# Edits to a minibinder against arginase

The target is arginase from Paenibacillaceae.

Target sequence: MAKRKIVDILPVAFDLGASRRGAAGGPQAMLQAGLAAKLRQLRLPYRIQEELNAGPAAAEQAADPALAQRPRGRPPMKHLAAAVAVNEALAARVSAAAAAGRWPLILGGDHSIAIGTIAGLASHYRRLGMLWIDAHSDMNTDLTTPSGNIHGMSLAASIGLGASPLTAIGGRIGKIRPERVALVGARSLDPEEKRLIRALGVSCFTMHDIDKRGIASVMEEAVQIVGADTDGVHVSFDIDSLDPRDAPGTGTPVGGGLSSREAFLALELIAEAGVATSAEFVEVNPEADPSGCTAELAVSLIGSLLGDRIL

Starting binder: DDDDDEEFEELLYEIAARLALLINRIANRKNKDAKKMAKYTSKIMRLAYEIIKEFRERKRKRR

The predicted pose of the binder on its target:
Amino acid sequence: MAKRKIVDILPVAFDLGASRRGAAGGPQAMLQAGLAAKLRQLRLPYRIQEELNAGPAAAEQAADPALAQRPRGRPPMKHLAAAVAVNEALAARVSAAAAAGRWPLILGGDHSIAIGTIAGLASHYRRLGMLWIDAHSDMNTDLTTPSGNIHGMSLAASIGLGASPLTAIGGRIGKIRPERVALVGARSLDPEEKRLIRALGVSCFTMHDIDKRGIASVMEEAVQIVGADTDGVHVSFDIDSLDPRDAPGTGTPVGGGLSSREAFLALELIAEAGVATSAEFVEVNPEADPSGCTAELAVSLIGSLLGDRIL
Amino acid sequence: DDDDDEEFEELLYEIAARLALLINRIANRKNKDAKKMAKYTSKIMRLAYEIIKEFRERKRKRR
């Protein structure tokens, strides 16, 4: 029997990248929903690191004159200093986990924490593939954001486009090449995000593509894209990729999403391909999840990604 | 016309974005200061955005 890597659980209690608070409680909600028990059922060794959270960081986003020169009518980035601080700390922990031969599993938090996760992974993997499973693309920049919320900028920043404090996290820029990215489940895209996706040739499998081709066909292609000529593949799973009728406990719900069955199959297919070297599950918001059903669903989905099968 | 203008704007975004990404790759290969180089790539994108804004303002004036 092949030796399994230790699953290194990194809880990140950060929600200042989003306008709706509550995702900072997501890590504890998933742990309380039985994540550790799920991993023991799968006979996977694991560790749970000390929780990262937002410290009392100063709001210093306007100190850079270039960041003050933004298009008229665009809001400033919210909580930039706090987002940079938590993501630099996360990058260091993810880098150490990967260098130790562990399997990083990051529990968010809002999706802005992907900036730190990817920065840490990029210090270890030379050619990082990215499965971005999300109702959104997170391809806004400080120049295009309609809201100032950093959780909508995380993929662009990781590609190396956007505000320099975000793109330089971890001491590198351009951590993921666009041709190694596959977006899955997209159905809520701003016009400027669409332009950037098209301009860079980012593979984007919208809900239209999924409805037309089926989730299995889409995932087969997405896995091929992110696995080609890569030495690591990260799964960034935003719980809002699911339809709110199945996963209501999130800050920015968008109707017409993945069914729970489609999401389980997607993660089962990633597991069957054996490509994933790390993952993050983000945007679980227990304040919007009074039954706890969204946190329970997230734990079950993590299980499927890590090898849990019906048969 | 308006279709041609949208095509030019998309092309300008594409060229600026690809230039920024090329600079990122060169900077990484040569171990340049990431914070400094990130400011240059941010400025490239800002310039492209401002040029597009200028074209849109002049277009409205002509209508």
């Amino acid at each position: 029997m092949a030796k399994r890597k230790i699953v290194d659980i990194l809880p990140v209690a950060f929600d200042l990248g989003a306008s709706r608070r509550g995702a900072a409680g997501g890590p504890q909600a998933m742990l309380q929903a039985g994540l550790a028990a799920k991993l023991r059922q799968l006979r996977l060794p694991y560790r749970i690191q000390e929780e990262l959270n937002a410290g009392p960081a100063a709001a210093e986003q306007a100190a850079d004159p270039a960041l003050a020169q933004r298009p008229r009518g665009r809001p400033p980035m919210k909580h930039l200093a706090a987002a940079v601080a938590v993501n630099e700390a996360l990058a260091a922990r993810v880098s150490a986990a990967a260098a130790a031969g562990r399997w990083p599993l990051i529990l968010g938090g809002d999706h802005s924490i992907a900036i730190g996760t990817i920065a840490g992974l990029a210090s270890h993997y030379r050619r990082l593939g990215m499965l971005w499973i999300d109702a959104h693309s997170d391809m806004n920049t400080d120049l295009t954001t309609p809201s100032g919320n950093i959780h909508g900028m995380s993929l662009a920043a990781s590609i190396g486009l956007g505000a320099s404090p975000l793109t330089a996290i971890g001491g590198r820029i351009g951590k993921i090449r666009p041709e190694r990215v596959a977006l899955v489940g997209a159905r809520s895209l701003d016009p400027e995000e669409k332009r950037l996706i098209r301009a860079l040739g980012v593979s984007c499998f919208t809900m239209h593509d999924i409805d037309k081709r089926g989730i299995a066909s889409v995932m087969e292609e997405a896995v091929q894209i992110v696995g080609a000529d890569t030495d690591g593949v990260h799964v960034s799973f935003d719980i809002d990729s699911l339809d709110p009728r199945d996963a209501p406990g999130t800050g920015t719900p968008v109707g017409g999403g993945l069914s729970s069955r489609e999401a389980f199959l997607a993660l089962e297919l990633i597991a069957e391909a054996g490509v994933a070297t790390s993952a993050e599950f983000v945007e679980v918001n227990p304040e919007a999840d009074p039954s706890g059903c969204t946190a329970e669903l997230a734990v079950s989905l993590i299980g499927s990604l890590l090898g849990d099968r019906i048969l | 016309d308006d279709d041609d203008d949208e095509e030019f704007e998309e092309l300008l975004y594409e060229i600026a974005a690809r230039l920024a990404l090329l600079i990122n790759r060169i900077a990484n290969r040569k171990n340049k200061d990431a914070k400094k180089m990130a400011k240059y790539t941010s400025k490239i994108m800002r310039l492209a955005y401002e040029i597009i804004k200028e074209f849109r303002e002049r277009k409205r004036k002509r209508r």

Nothing here was measured: every structure and outcome is a computed prediction.

## Side chains along both helices

The starting design is the first template. The first candidate carries E14L in helix 1, where the glutamate rests against target A199. Swap in E14L and the binder is predicted to bind much like the template, which stays. Leucine keeps the same contact, suggesting that it needs no negative charge.

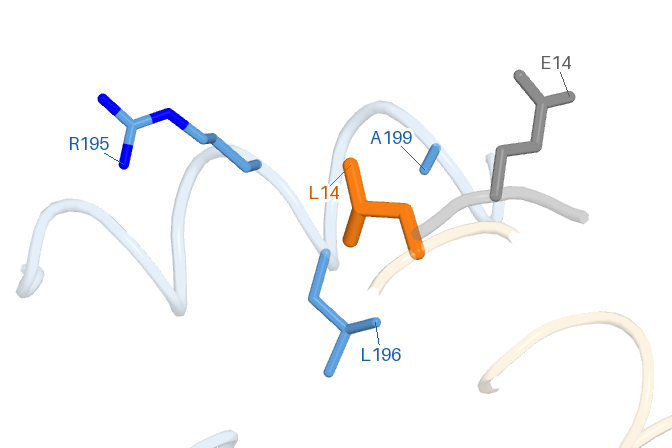
E14L beside target R195, L196 and A199, with the old side chain gray, the new one orange and target residues blue. These views use one predicted model apiece and draw its polar contacts as dashes; a bond that most other predictions lack is treated as absent in the text.

M37I replaces a helix 2 methionine that only grazes target I173. It seems inconsequential for predicted binding and is not kept. Isoleucine fits more closely against I173, but binder N24 loses contact with target G174, and the changes may offset each other.

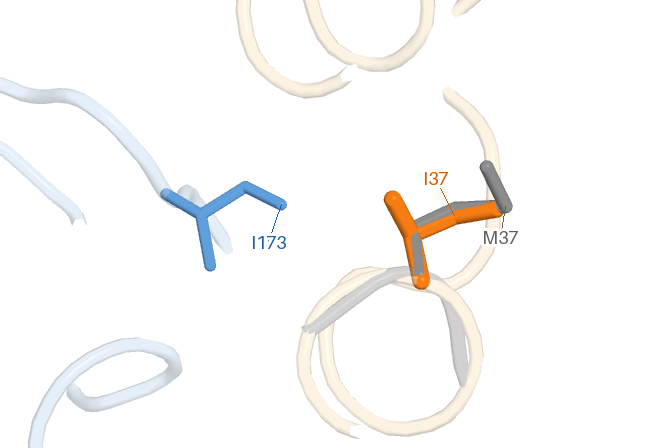
M37I next to target I173.

The next candidate pairs L21F with A38K. Binder L21, in helix 1, nestles among target I159, L161, P178 and L200, while A38, in helix 2, lies against target S164. Under these edits, the predicted interface becomes far weaker, and both are discarded. No reliable binding arrangement emerges. Each edit adds bulk at an existing contact, so crowding is plausible, though neither can be singled out.

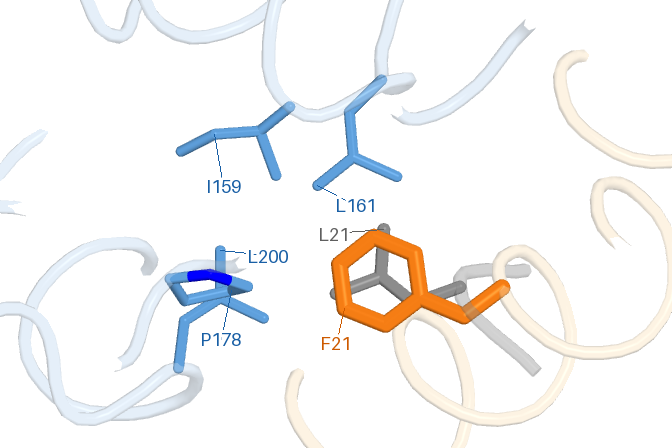
L21F among target I159, L161, P178 and L200.

A27G removes a helix 1 methyl group that brushes target I173. The predicted binding is weakened relative to the template, which is retained. The binder shifts: despite some new contacts, R18 loses its hydrogen bond to the backbone of target A199, and L21 leaves target I159. Glycine's flexibility may make the helix a poorer support for these residues.

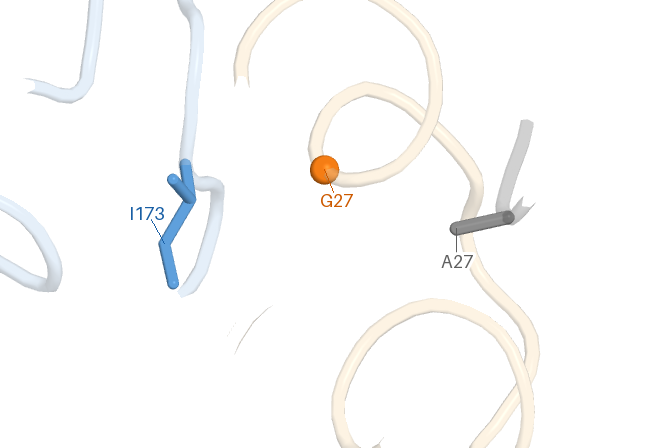
A27G near target I173, with the old binder overlaid on the new pose.

S42M alters a helix 2 serine in light contact with target G162, A163 and S164. Swap in methionine and the binder ends up far weaker in the prediction, so serine stays. The complex has no dependable modelled arrangement, probably because the helix runs too close to the target here to admit a long side chain.

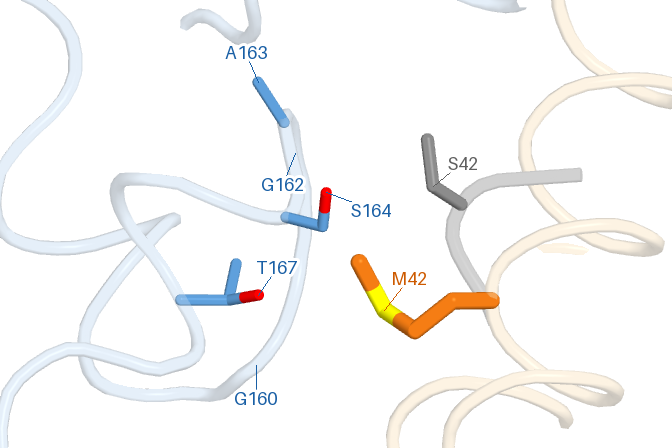
S42M facing target G160, G162, A163, S164 and T167.

R25M replaces a helix 1 arginine that lies against target R177, despite their shared positive charge. It seems strongly unfavorable to predicted binding and is dropped. The binder has no well-defined placement, so contacts cannot explain the result. R25 forms a salt bridge with target E179 in some other candidates, which hints that its charge is useful.

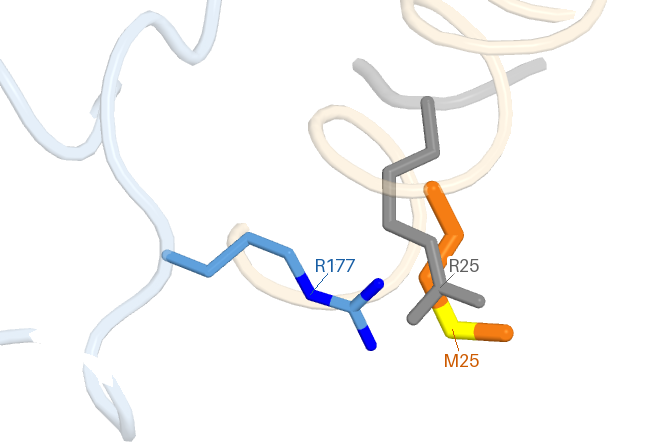
R25M beside target R177.

M37A and Y49D come together in helix 2. M37 grazes target I173, while Y49 rests on target P71 and L143 and hydrogen-bonds to R74. Under this pair, the interface is expected to become neither stronger nor weaker, and the template stands. A37 still grazes I173, but D49 retains only a faint contact with L143. This template apparently manages without the ring, at least alongside M37A.

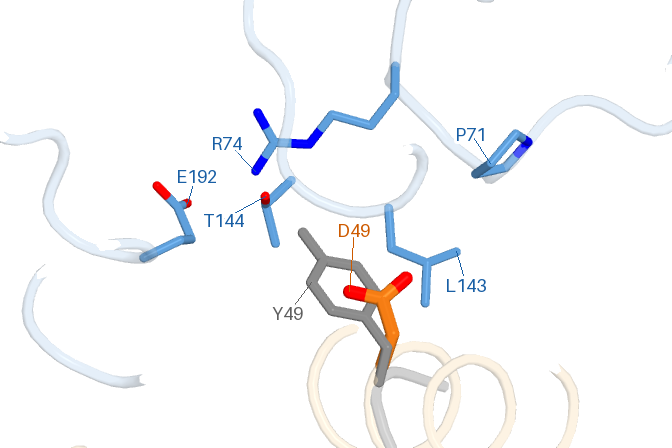
Y49D with target P71, R74, L143, T144 and E192.

## Helix 1 and the hydrophobic patch

L21I is combined with K35I, changing the leucine in the target's hydrophobic patch and a helix 2 lysine that skims target A168. Predicted binding is essentially unchanged, and neither edit is kept. I21 holds target I159, L161 and P178 but loses L200, while I35 remains peripheral. Binder M45 leaves target L161, and new polar contacts, including a salt bridge from binder R25 to target E179, may compensate.

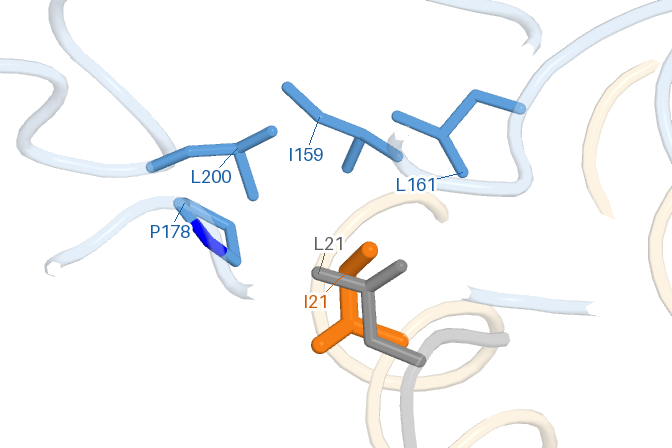
L21I among target I159, L161, P178 and L200.

E9M and Y13L both fall in helix 1. E9 has no lasting target contact, whereas Y13 hydrogen-bonds to target E192 and leans on R195. Swap in both and the binder ends up a stronger predicted binder, becoming the new template. M9 makes no lasting contact either, and L13 keeps R195 without the hydrogen bond. Binder Y49 also loses its bond to target R74. The contacts do not explain the gain. Leucine may suit the arginine's aliphatic stem, and it favors helices, but neither edit is tested alone.

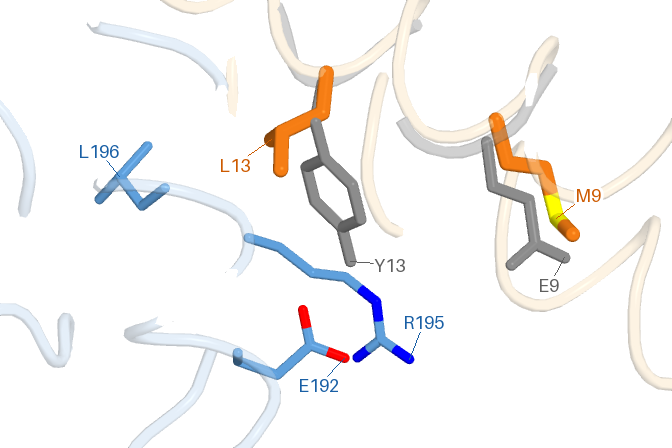
Y13L and E9M, with target E192, R195 and L196.

A17S and N28H follow in the same helix. A17 lightly touches target L161, L196 and L200, and N28 hydrogen-bonds to the backbone of target I173. The pair seems unfavorable to predicted binding and is set aside. S17 puts a hydroxyl beside those leucines, while H28 rests on target R172 without the backbone bond. Either a polar group in hydrophobic surroundings or the missing bond could be responsible.

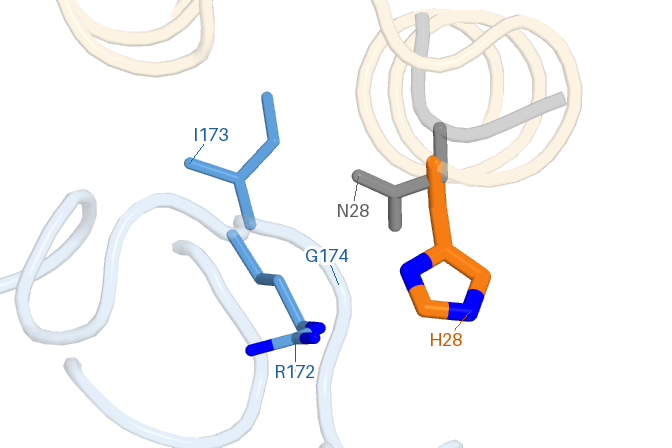
N28H beside target R172, I173 and G174.

L21V is paired with R46K. In this template, L21 contacts target I159, L161 and P178, while R46, in helix 2, lies on target L143 and hydrogen-bonds to the A66 backbone. Under these edits, the modelled interface is about as strong as before, and the template is retained. V21 keeps only P178 and K46 only L143. A salt bridge gained between binder R25 and target E179 may offset the losses.

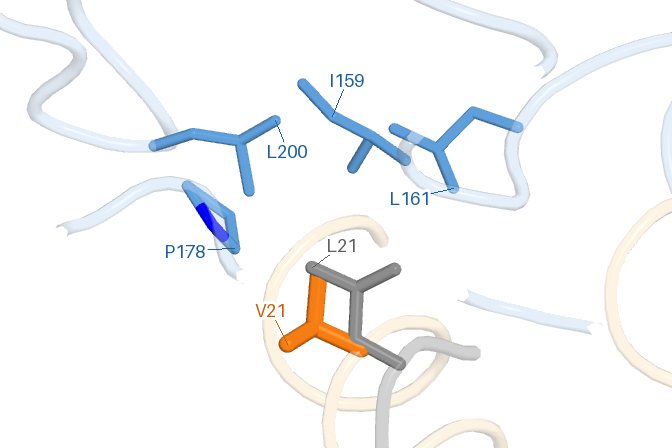
L21V with target I159, L161, P178 and L200.

## Helix 2 and the target loops

K53D reverses the charge of a helix 2 residue that just reaches target R72. Predicted binding is improved relative to the template, and the edit is carried forward with E9M and Y13L. D53 forms a salt bridge with R72, and binder Y49 now also rests against that arginine. Replacing a like charge with an opposite one is the likely benefit.

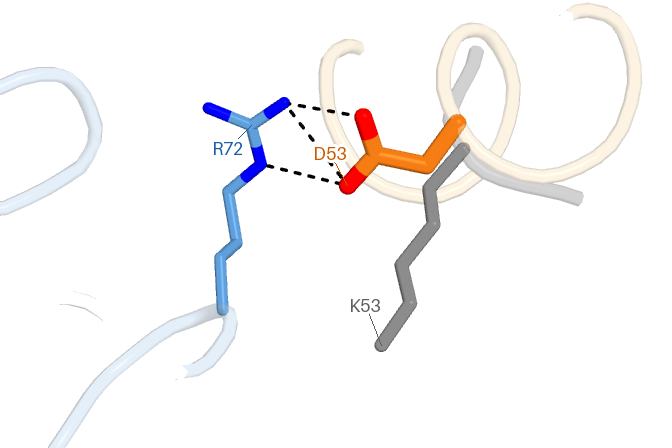
K53D next to target R72.

Y49N removes the ring that now contacts target R72, L143 and T144. Swap in asparagine and the binder is expected to be far weaker, so tyrosine stays. N49 keeps only L143. Despite new salt bridges elsewhere, binder L13, A17 and M45 lose their contacts with target R195, L200 and L161, respectively. Since Y49D was tolerated earlier alongside M37A, the ring may matter chiefly once it sits against R72. Alternatively, aspartate's charge may have compensated near the target's arginines, as neutral asparagine could not.

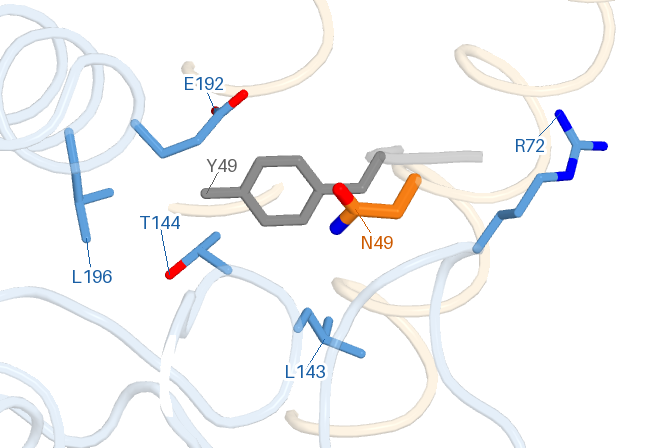
Y49N with target R72, L143, T144, E192 and L196.

## The N-terminus and the helix faces

D1S changes the binder's N-terminal loop and E10D shortens a helix 1 side chain. Neither original residue has a persistent target contact. It seems the pair is inconsequential for predicted binding, and it is not adopted. The replacements also stay clear of the target, which probably explains the tolerance.

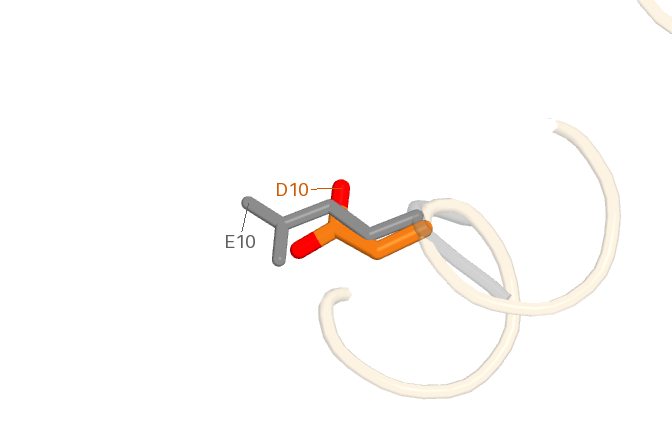
E10D, with no target residue close enough to be drawn.

A38G and D53N alter the helix 2 residues that rest on target S164 and pair with target R72, respectively. Under these edits, the predicted interface becomes weaker, and the template stands. G38 only brushes target S164 and I173. N53 loses the salt bridge and binder Y49 leaves R72, although binder A34, K35 and S42 gain contacts. The lost charge is a likely contributor, given the K53D result, but glycine may also loosen the helix.

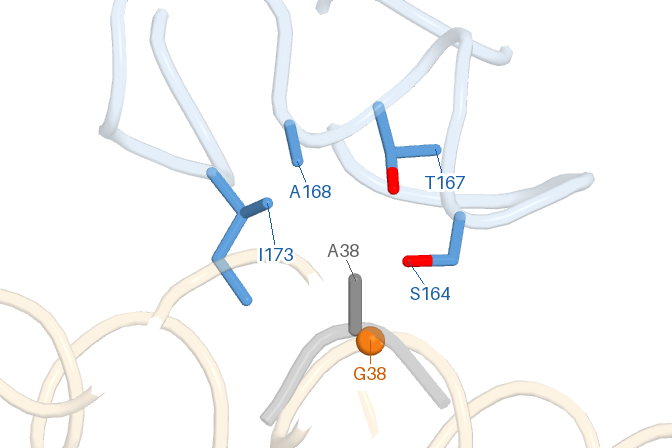
A38G near target S164, T167, A168 and I173.

R18L and R46M remove an arginine from each helix. R18 hydrogen-bonds to the backbone of target A199, and R46 lies on target L143. Predicted binding is greatly weakened, and both edits are rejected. No trustworthy pose results. Leucine cannot supply R18's side-chain hydrogen bond, and methionine lacks the charge preserved in the tolerated R46K, so either edit could be at fault.

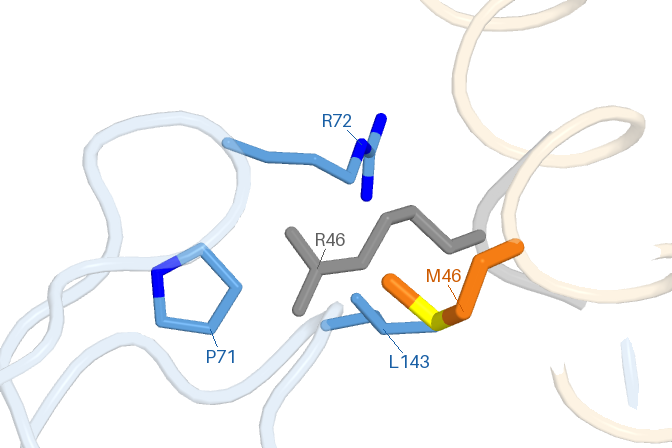
R46M near target P71, R72 and L143, with the variant overlaid on the earlier design's pose.

E14K reverses the charge of the helix 1 residue lying against target A199. Swap in lysine and the binder is predicted to bind just about like the template, which is retained. K14 keeps the contact. Glutamate, leucine and lysine all appear to serve, probably because each offers aliphatic carbons to the alanine.

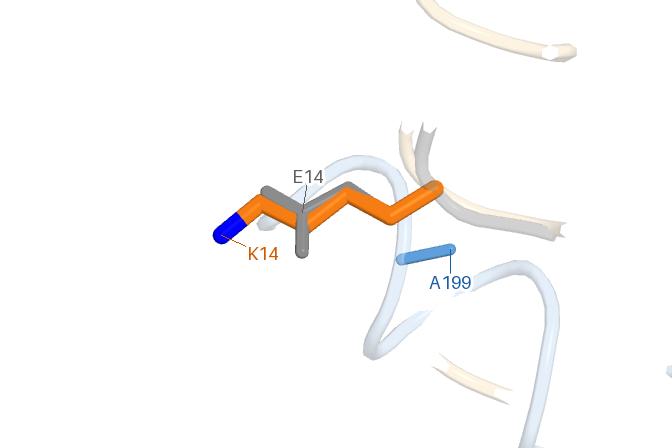
E14K next to target A199.

## What the predictions favor

The best design carries E9M, Y13L and K53D. Its interface is modelled with confidence, and its predicted binding is far better than that of the starting design.

Final binder: DDDDDEEFMELLLEIAARLALLINRIANRKNKDAKKMAKYTSKIMRLAYEIIDEFRERKRKRR

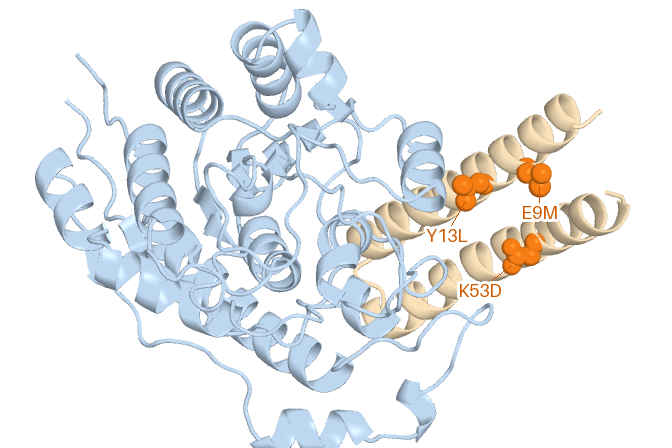
The final complex, with the target pale blue, the binder pale orange and the side chains that differ from the start as orange spheres.

On helix 1, the predictions favor a modest aliphatic residue at binder position 21, facing target I159, L161 and P178. Leucine, isoleucine and valine all fit. They also favor L13 against target R195, adopted together with M9, and retaining A17 against target L200. Binder R18, N24 and N28 supply hydrogen bonds to the target backbone at A199, G160 and I173, respectively, though none is tested alone. R25 is worth keeping despite its proximity to target R177.

On helix 2, the clearest preference is a negative charge at position 53 to meet target R72, with Y49 against R72, L143 and T144. Small residues appear to suit positions 38 and 42 near target S164. Binder M45 covers target L161, and either arginine or lysine at 46 can lie on target L143. Positions 1, 10, 14, 35 and 37 tolerate the replacements tried.

The predictions argue against methionine at 25 or 42, glycine at 27, and asparagine at 49 once D53 is present. On the evidence of paired edits only, they also discourage adding bulk at 21 and 38, combining S17 with H28 or G38 with N53, and making both 18 and 46 hydrophobic.